Minibinder variants against a DUF721 protein

The target is a DUF721 domain-containing protein from Bacteroidota: MEHNLKDSIKAFLKANNLEEKLMEVRIKACWEKLMGNGITQHTTSIVLRNGKLYLTFDSAALKQELTYSKSKVIEMMNKDLGEEAVNEIIIR

The starting design is an 87-residue minibinder: SKTKDGVTIDWSNVRIRIRGGDIDVRVEFRLTDRRGRTRRYEFVITLRNNRLRIRITRIYPSGSRRVVRDRTFDINHWPDEPLNVVV

Computed backbone of the complex, before any changes:
Amino acid sequence: MEHNLKDSIKAFLKANNLEEKLMEVRIKACWEKLMGNGITQHTTSIVLRNGKLYLTFDSAALKQELTYSKSKVIEMMNKDLGEEAVNEIIIR
Amino acid sequence: SKTKDGVTIDWSNVRIRIRGGDIDVRVEFRLTDRRGRTRRYEFVITLRNNRLRIRITRIYPSGSRRVVRDRTFDINHWPDEPLNVVV
């Protein structure tokens, strides 16, 4: 008799907060891919929480530029991720 | 533990390491059928270079091991396919 482990594995990952950790890695990789080394080099924190992407930068000019580009960045990231993971960008 | 379709799953010996962009998960589990017969497995997930590897190994009472599933995926494309093992 065969037994499908998919649901059990997903529950295990969720119970151990691994789904969040996997998404964190995916978000960081997506950011690096789309924004390039210049922007990534100045990005000091990237956190996704409840569809909100929290970003911090060590450059005031970059912070201002990204504030005006939020909706385009959301669109590009969700396209690359293949899902509607990001609904809002919050720059701190 | 959880039971589905008369099969009970018990997880044990969980080891998780997250270091930079790398993830290593190793855990043992037992599947117990409706008659109480138990099979031991090891579940391994590794993430390296945006590649996710899932390996399931059966552990026999002798201590010998046999890989029953070994799949590698892009991190953005979790498998839709079933992960079946014999109970």
């Amino acid at each position: 008799m065969e037994h499908n482990l998919k649901d059990s594995i997903k529950a295990f990952l969720k119970a151990n907060n691994l789904e969040e950790k996997l998404m964190e890695v995916r978000i960081k990789a997506c950011w690096e891919k789309l924004m390039g080394n210049g922007i990534t080099q100045h990005t000091t924190s990237i956190v996704l929480r409840n569809g909100k992407l929290y970003l911090t930068f060590d450059s005031a000019a970059l912070k201002q530029e990204l504030t005006y580009s939020k909706s385009k960045v959301i669109e590009m990231m969700n396209k690359d991720l293949g899902e509607e993971a990001v609904n809002e960008i919050i720059i701190r | 533990s959880k039971t589905k379709d008369g099969v009970t799953i018990d997880w044990s010996n969980v080891r998780i390491r997250i270091r930079g962009g790398d993830i290593d998960v190793r855990v043992e589990f037992r599947l117990t059928d409706r008659r109480g017969r138990t099979r031991r497995y090891e579940f391994v997930i590794t993430l390296r270079n945006n590649r996710l590897r899932i390996r399931i190994t059966r552990i026999y009472p002798s201590g010998s091991r046999r890989v029953v599933r070994d799949r590698t995926f892009d991190i953005n494309h979790w498998p839709d396919e079933p992960l079946n093992v014999v109970v």

No experiment stands behind the structures or binding outcomes given here; all are computed predictions.

Does predicted binding rise after V7E/I45S? No, it falls, and the starting design remains the current lead. Binder V7, on strand 2, rests against target H3, and binder I45, on strand 5, against target L13. The variant cannot be placed on the target reliably. Making nonpolar contacts polar is a plausible cause, but this round cannot divide the blame.

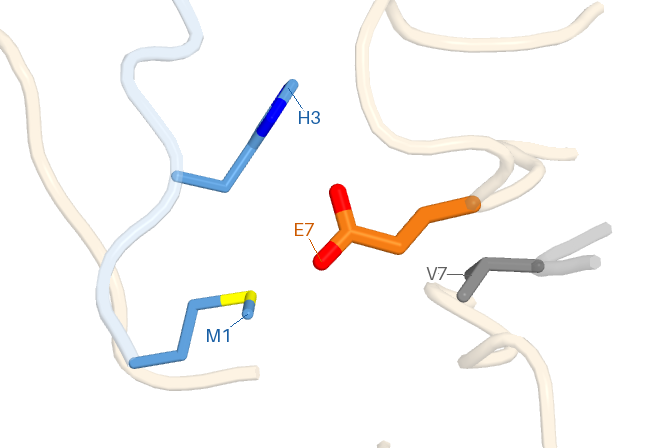
V7E is shown near target M1 and H3, with the old side chain gray, the new one orange and target residues blue. Throughout, dashed lines are the polar contacts of just the one model drawn; a bond that most other predictions lack is treated as absent in the text.

True or false: N84L strengthens predicted binding. False; it weakens, and the mutation is dropped. Binder N84, on strand 8, lies against target E2 and N4 and hydrogen bonds to E2. With leucine, no dependable complex emerges, perhaps because a purely nonpolar side chain suits these polar neighbours poorly.

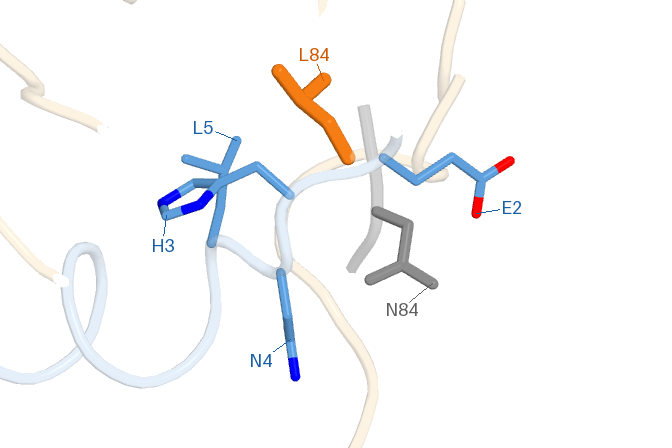
N84L is laid onto the earlier design's pose beside target E2, H3, N4 and L5.

Say whether G21D raises predicted binding. It does, and the variant becomes the current lead. The binder's loop glycine only grazes target V25. Aspartate sits against V25 and forms salt bridges with target K21 and K28, so the gain probably comes from placing a negative charge by these helical lysines.

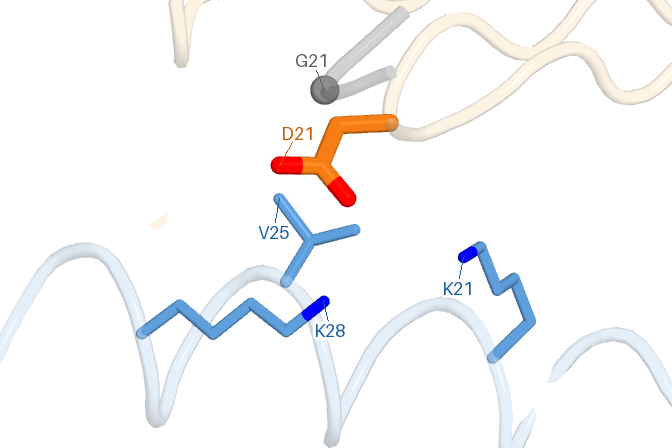
G21D is shown with target K21, V25 and K28.

Determine whether modelled binding rises after K4R. No, it stays flat, and K4 is retained. On binder strand 1, either side chain forms a salt bridge with target D7, so arginine appears to supply nothing new.

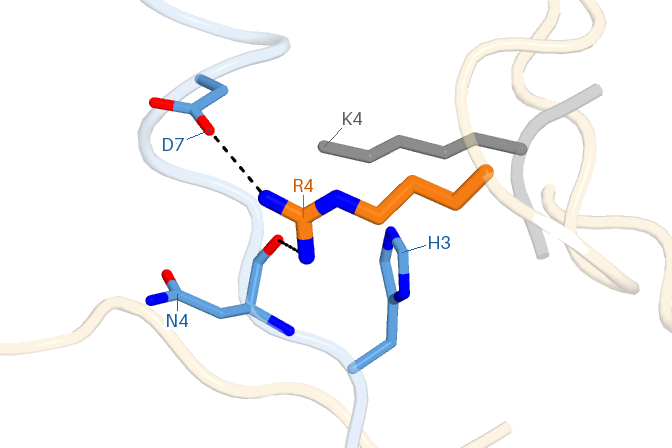
K4R is shown with target H3, N4 and D7.

Is it true that N50I/V87I strengthens predicted binding? No; binding is essentially unchanged, and neither mutation is kept. Binder loop residue N50 skims target V25, A29 and E32, while I50 skims only A29. At the binder's tail, I87 keeps the backbone hydrogen bond with target M1 and leans on M1 instead of H3, apparently just moving a contact.

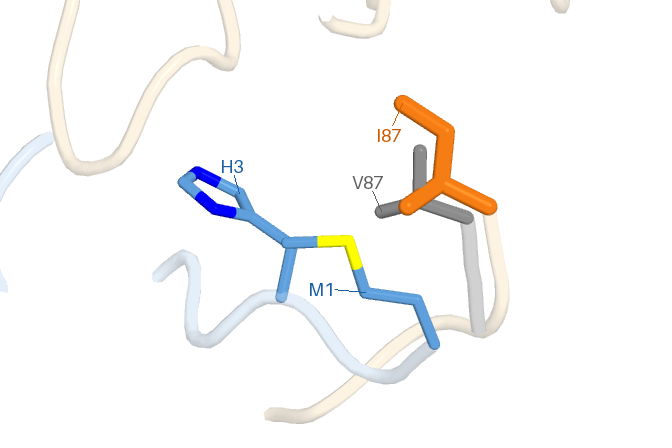
V87I is shown with target M1 and H3.

Say whether N84H raises computed binding. It doesn't; binding is flat, and N84 stays. Histidine still lies against target E2 and N4 but lacks the hydrogen bond to E2. That bond therefore looks dispensable, and leucine's earlier loss more likely reflects its greasiness or shape.

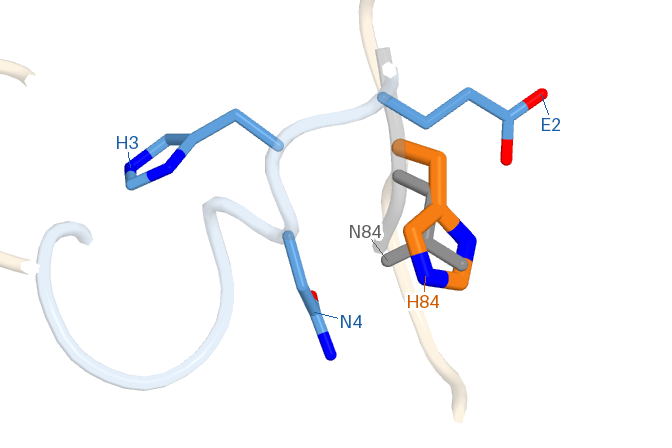
N84H is shown with target E2, H3 and N4.

Does predicted binding rise after K4D? No, it holds level, and the current lead is unchanged. Reversing the charge removes the salt bridge to target D7, while binder T3 gains contact with target H3 and binder D5 hydrogen bonds to that histidine. Either these contacts compensate or the bridge contributes little.

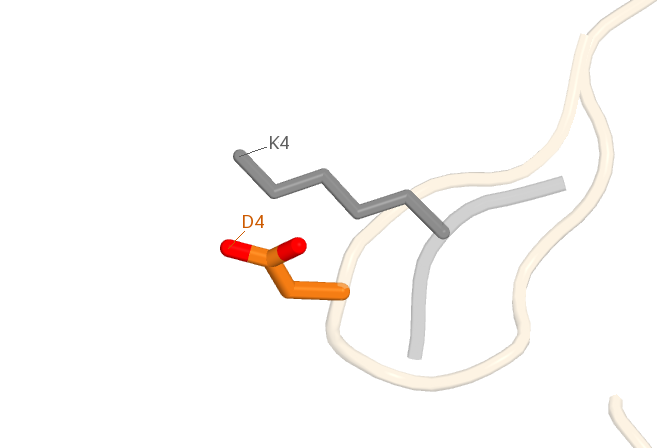
K4D is shown with the old binder laid onto the new pose and no target residue near enough to draw.

True or false: K2F/N76I strengthens predicted binding. True, it improves greatly, and both mutations join G21D in the current lead. On binder strand 1, K2 has no lasting target contact, whereas F2 lies across target D7, S8 and A11. Binder loop residue N76 only brushes the target, whereas I76 nestles among target A29, C30, K33, D80 and L81, and its backbone hydrogen bonds to target R26. Both mutations plausibly bury more nonpolar surface, but neither is tested alone.

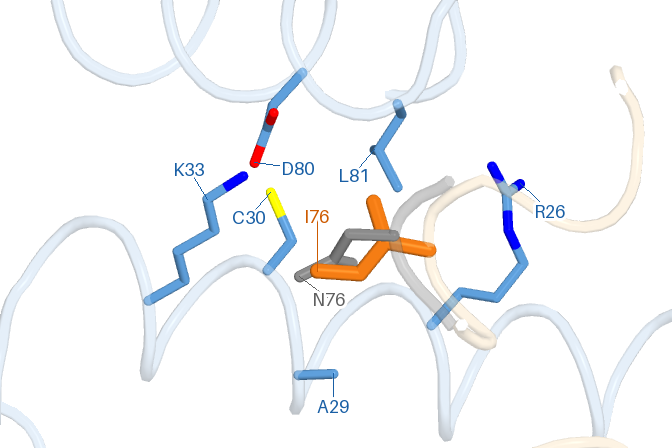
N76I is shown with target R26, A29, C30, K33, D80 and L81.

Say whether V14P raises modelled binding. It doesn't; binding is about the same, and V14 stays. Valine and proline both touch target F12, and this binder loop seems to accept proline's restricted backbone.

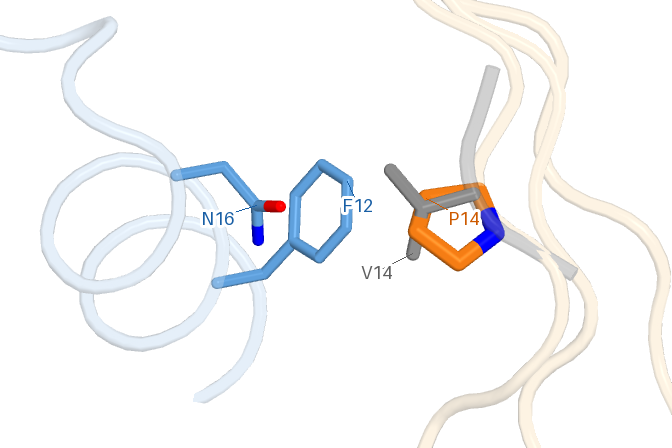
V14P is shown with target F12 and N16.

Determine whether predicted binding rises after I45E. No, it falls sharply, and I45 is retained. In the current lead, binder I45 only grazes target I9, and glutamate only grazes target L13 and L22. All are nonpolar, so the likely cost is burying a charge without a partner. Although some contacts form elsewhere, binder F43 loses target L5, binder I54 loses target I9, and binder W78 loses its backbone hydrogen bond to target K6.

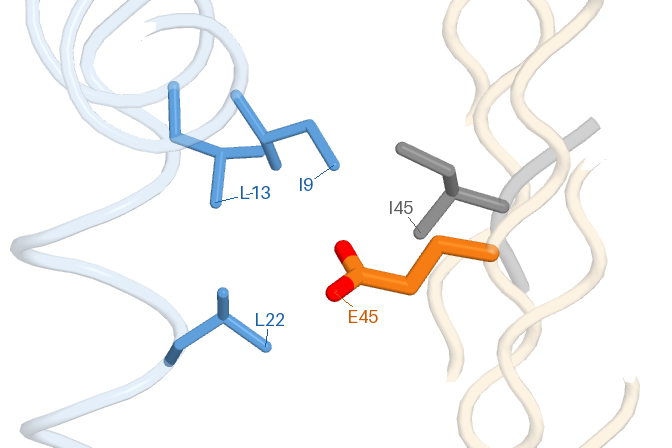
I45E is shown with target I9, L13 and L22.

Is it true that K4R/L47M strengthens computed binding? No; it gets weaker, and both are dropped. Binder R4 keeps the bridge to target D7 and also reaches target H3. On binder strand 5, L47 meets target V25, and methionine extends to L22 and R26 as well, but binder D21 loses its bridge to target K21. Since K4R alone is neutral in an earlier round, suspicion falls on methionine, whose length may displace its neighbours.

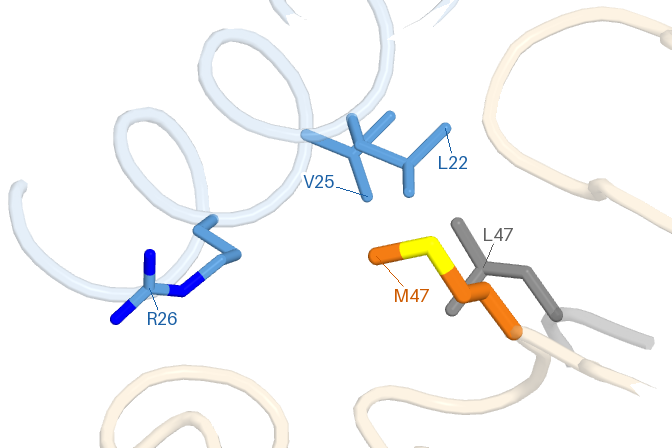
L47M is shown with target L22, V25 and R26.

Say whether F29L raises predicted binding. It doesn't; it lowers it, so F29 stays. From binder strand 4, the ring contacts target S8 and F12, while leucine meets target L5 instead. Binder W11, F43 and I54 also lose contacts, suggesting that the larger aromatic side chain helps seat this whole nonpolar patch.

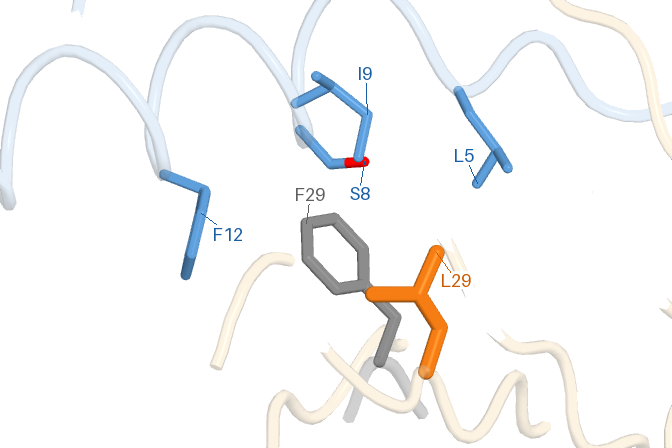
F29L is shown with target L5, S8, I9 and F12.

Does modelled binding rise after V85I? Yes, it rises, and I85 is added to the current lead. On binder strand 8, both residues pair backbone to backbone with target H3 and press against target L5. The unchanged contacts do not explain the gain, though the extra carbon may fill space better.

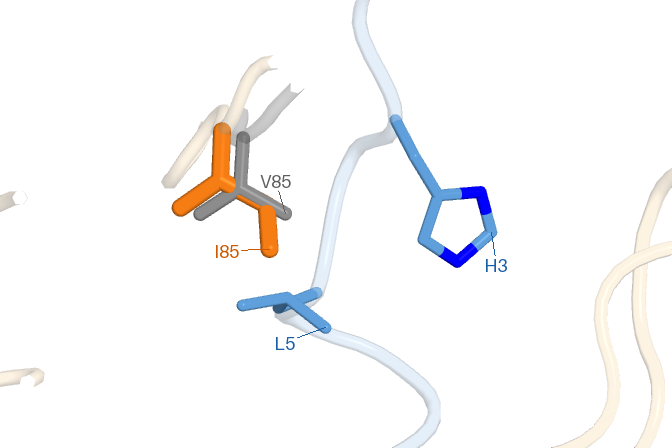
V85I is shown with target H3 and L5.

True or false: V14I strengthens predicted binding. False; it is essentially unchanged, and V14 remains. Isoleucine meets target F12 just as valine and proline do, so added bulk in this binder loop appears to earn nothing.

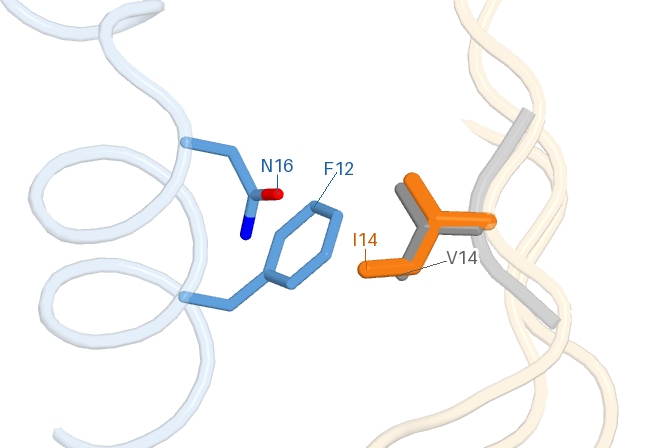
V14I is shown with target F12 and N16.

Say whether V7N raises computed binding. It lowers it, and V7 is kept. Asparagine still touches target H3, but an amide may cover that ring less favorably than a nonpolar group. Distant contacts also shift, with binder I76 losing target D80 and binder W78 gaining target L22, so the cause may not be wholly local.

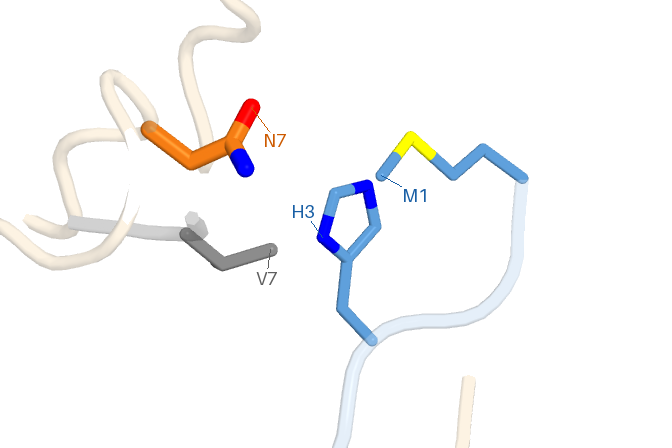
V7N is shown with target M1 and H3.

Determine whether predicted binding rises after V7L. No, it stays flat, and the current lead stands. Leucine preserves the contact with target H3. Taken with the asparagine result, this suggests that nonpolar character matters more than exact shape at binder position 7.

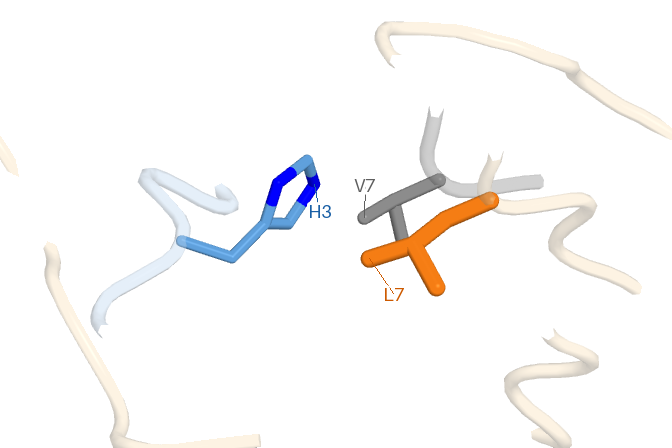
V7L is shown with target H3.

Is it true that I45Q/E81W strengthens modelled binding? No; it weakens, and neither mutation is carried forward. Binder Q45 trades a faint contact with target I9 for faint ones with L13 and L22. Binder loop residue E81 has a backbone hydrogen bond to target K6, while W81 makes no persistent contact. A polar group in nonpolar surroundings would fit the other losses at position 45, but either mutation could be responsible.

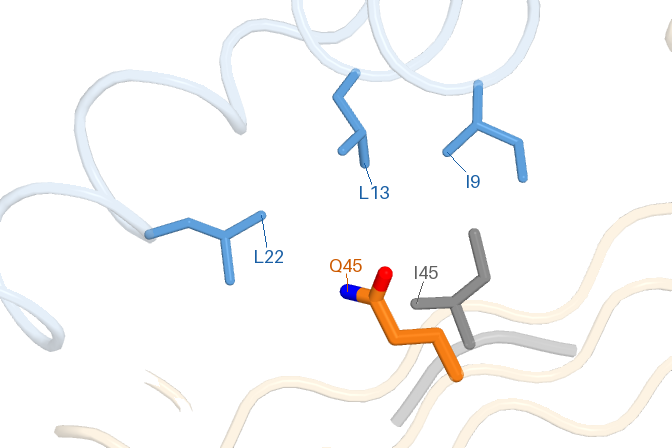
I45Q is shown with target I9, L13 and L22.

Say whether I76F/V86R raises predicted binding. It doesn't; binding falls, and both are discarded. Binder F76 keeps the contacts with target R26, A29, C30 and K33 but loses D80 and L81. On binder strand 8, V86 scarcely reaches target M1 and E2, while R86 forms a salt bridge with E2. A poorly fitting ring may outweigh that bridge, though the mutations are not separated.

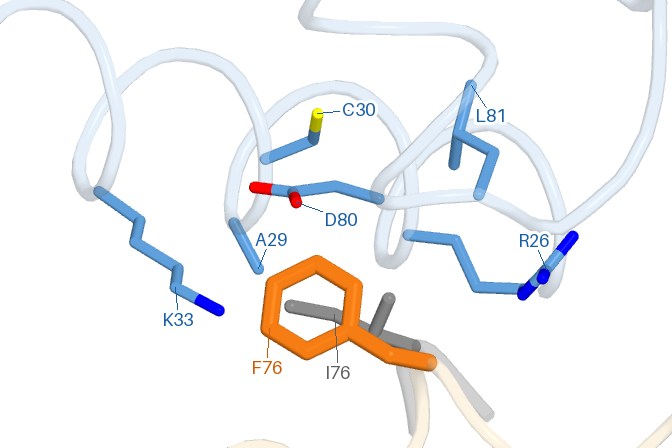
I76F is shown with target R26, A29, C30, K33, D80 and L81.

The best design in the series carries K2F/G21D/N76I/V85I and is predicted to bind far better than the start, with a confidently modelled interface: SFTKDGVTIDWSNVRIRIRGDDIDVRVEFRLTDRRGRTRRYEFVITLRNNRLRIRITRIYPSGSRRVVRDRTFDIIHWPDEPLNIVV

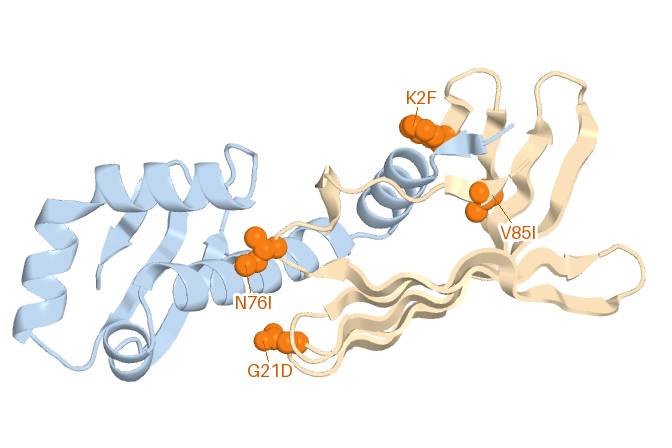
The whole final complex is shown with the target pale blue, the binder pale orange and side chains that differ from the start as orange spheres.

Against this target, the predictions favor a broad nonpolar face covering target L5, I9, F12, L13, L18, L22 and V25. Binder W11, I23, V27, F29, F43, L47 and W78 help form it. Within that face, phenylalanine is preferred to leucine at 29, and leucine probably to methionine at 47. Binder position 45 is best kept nonpolar despite its slight contact, and glutamate there is especially disfavored.

Around that face, the predictions favor aspartate at binder position 21, beside target K21 and K28. They also favor binder F2 and I76 as a pair, with the ring by target A11 and the branched side chain by target C30 and L81. The binder's tail pairs with the backbone of target M1 to L5, doing best with isoleucine at 85 and a polar residue rather than leucine at 84. Binder position 7 prefers valine or leucine to a polar residue against target H3. The substitutions tried at binder positions 4, 14, 50 and 87 offer no predicted gain.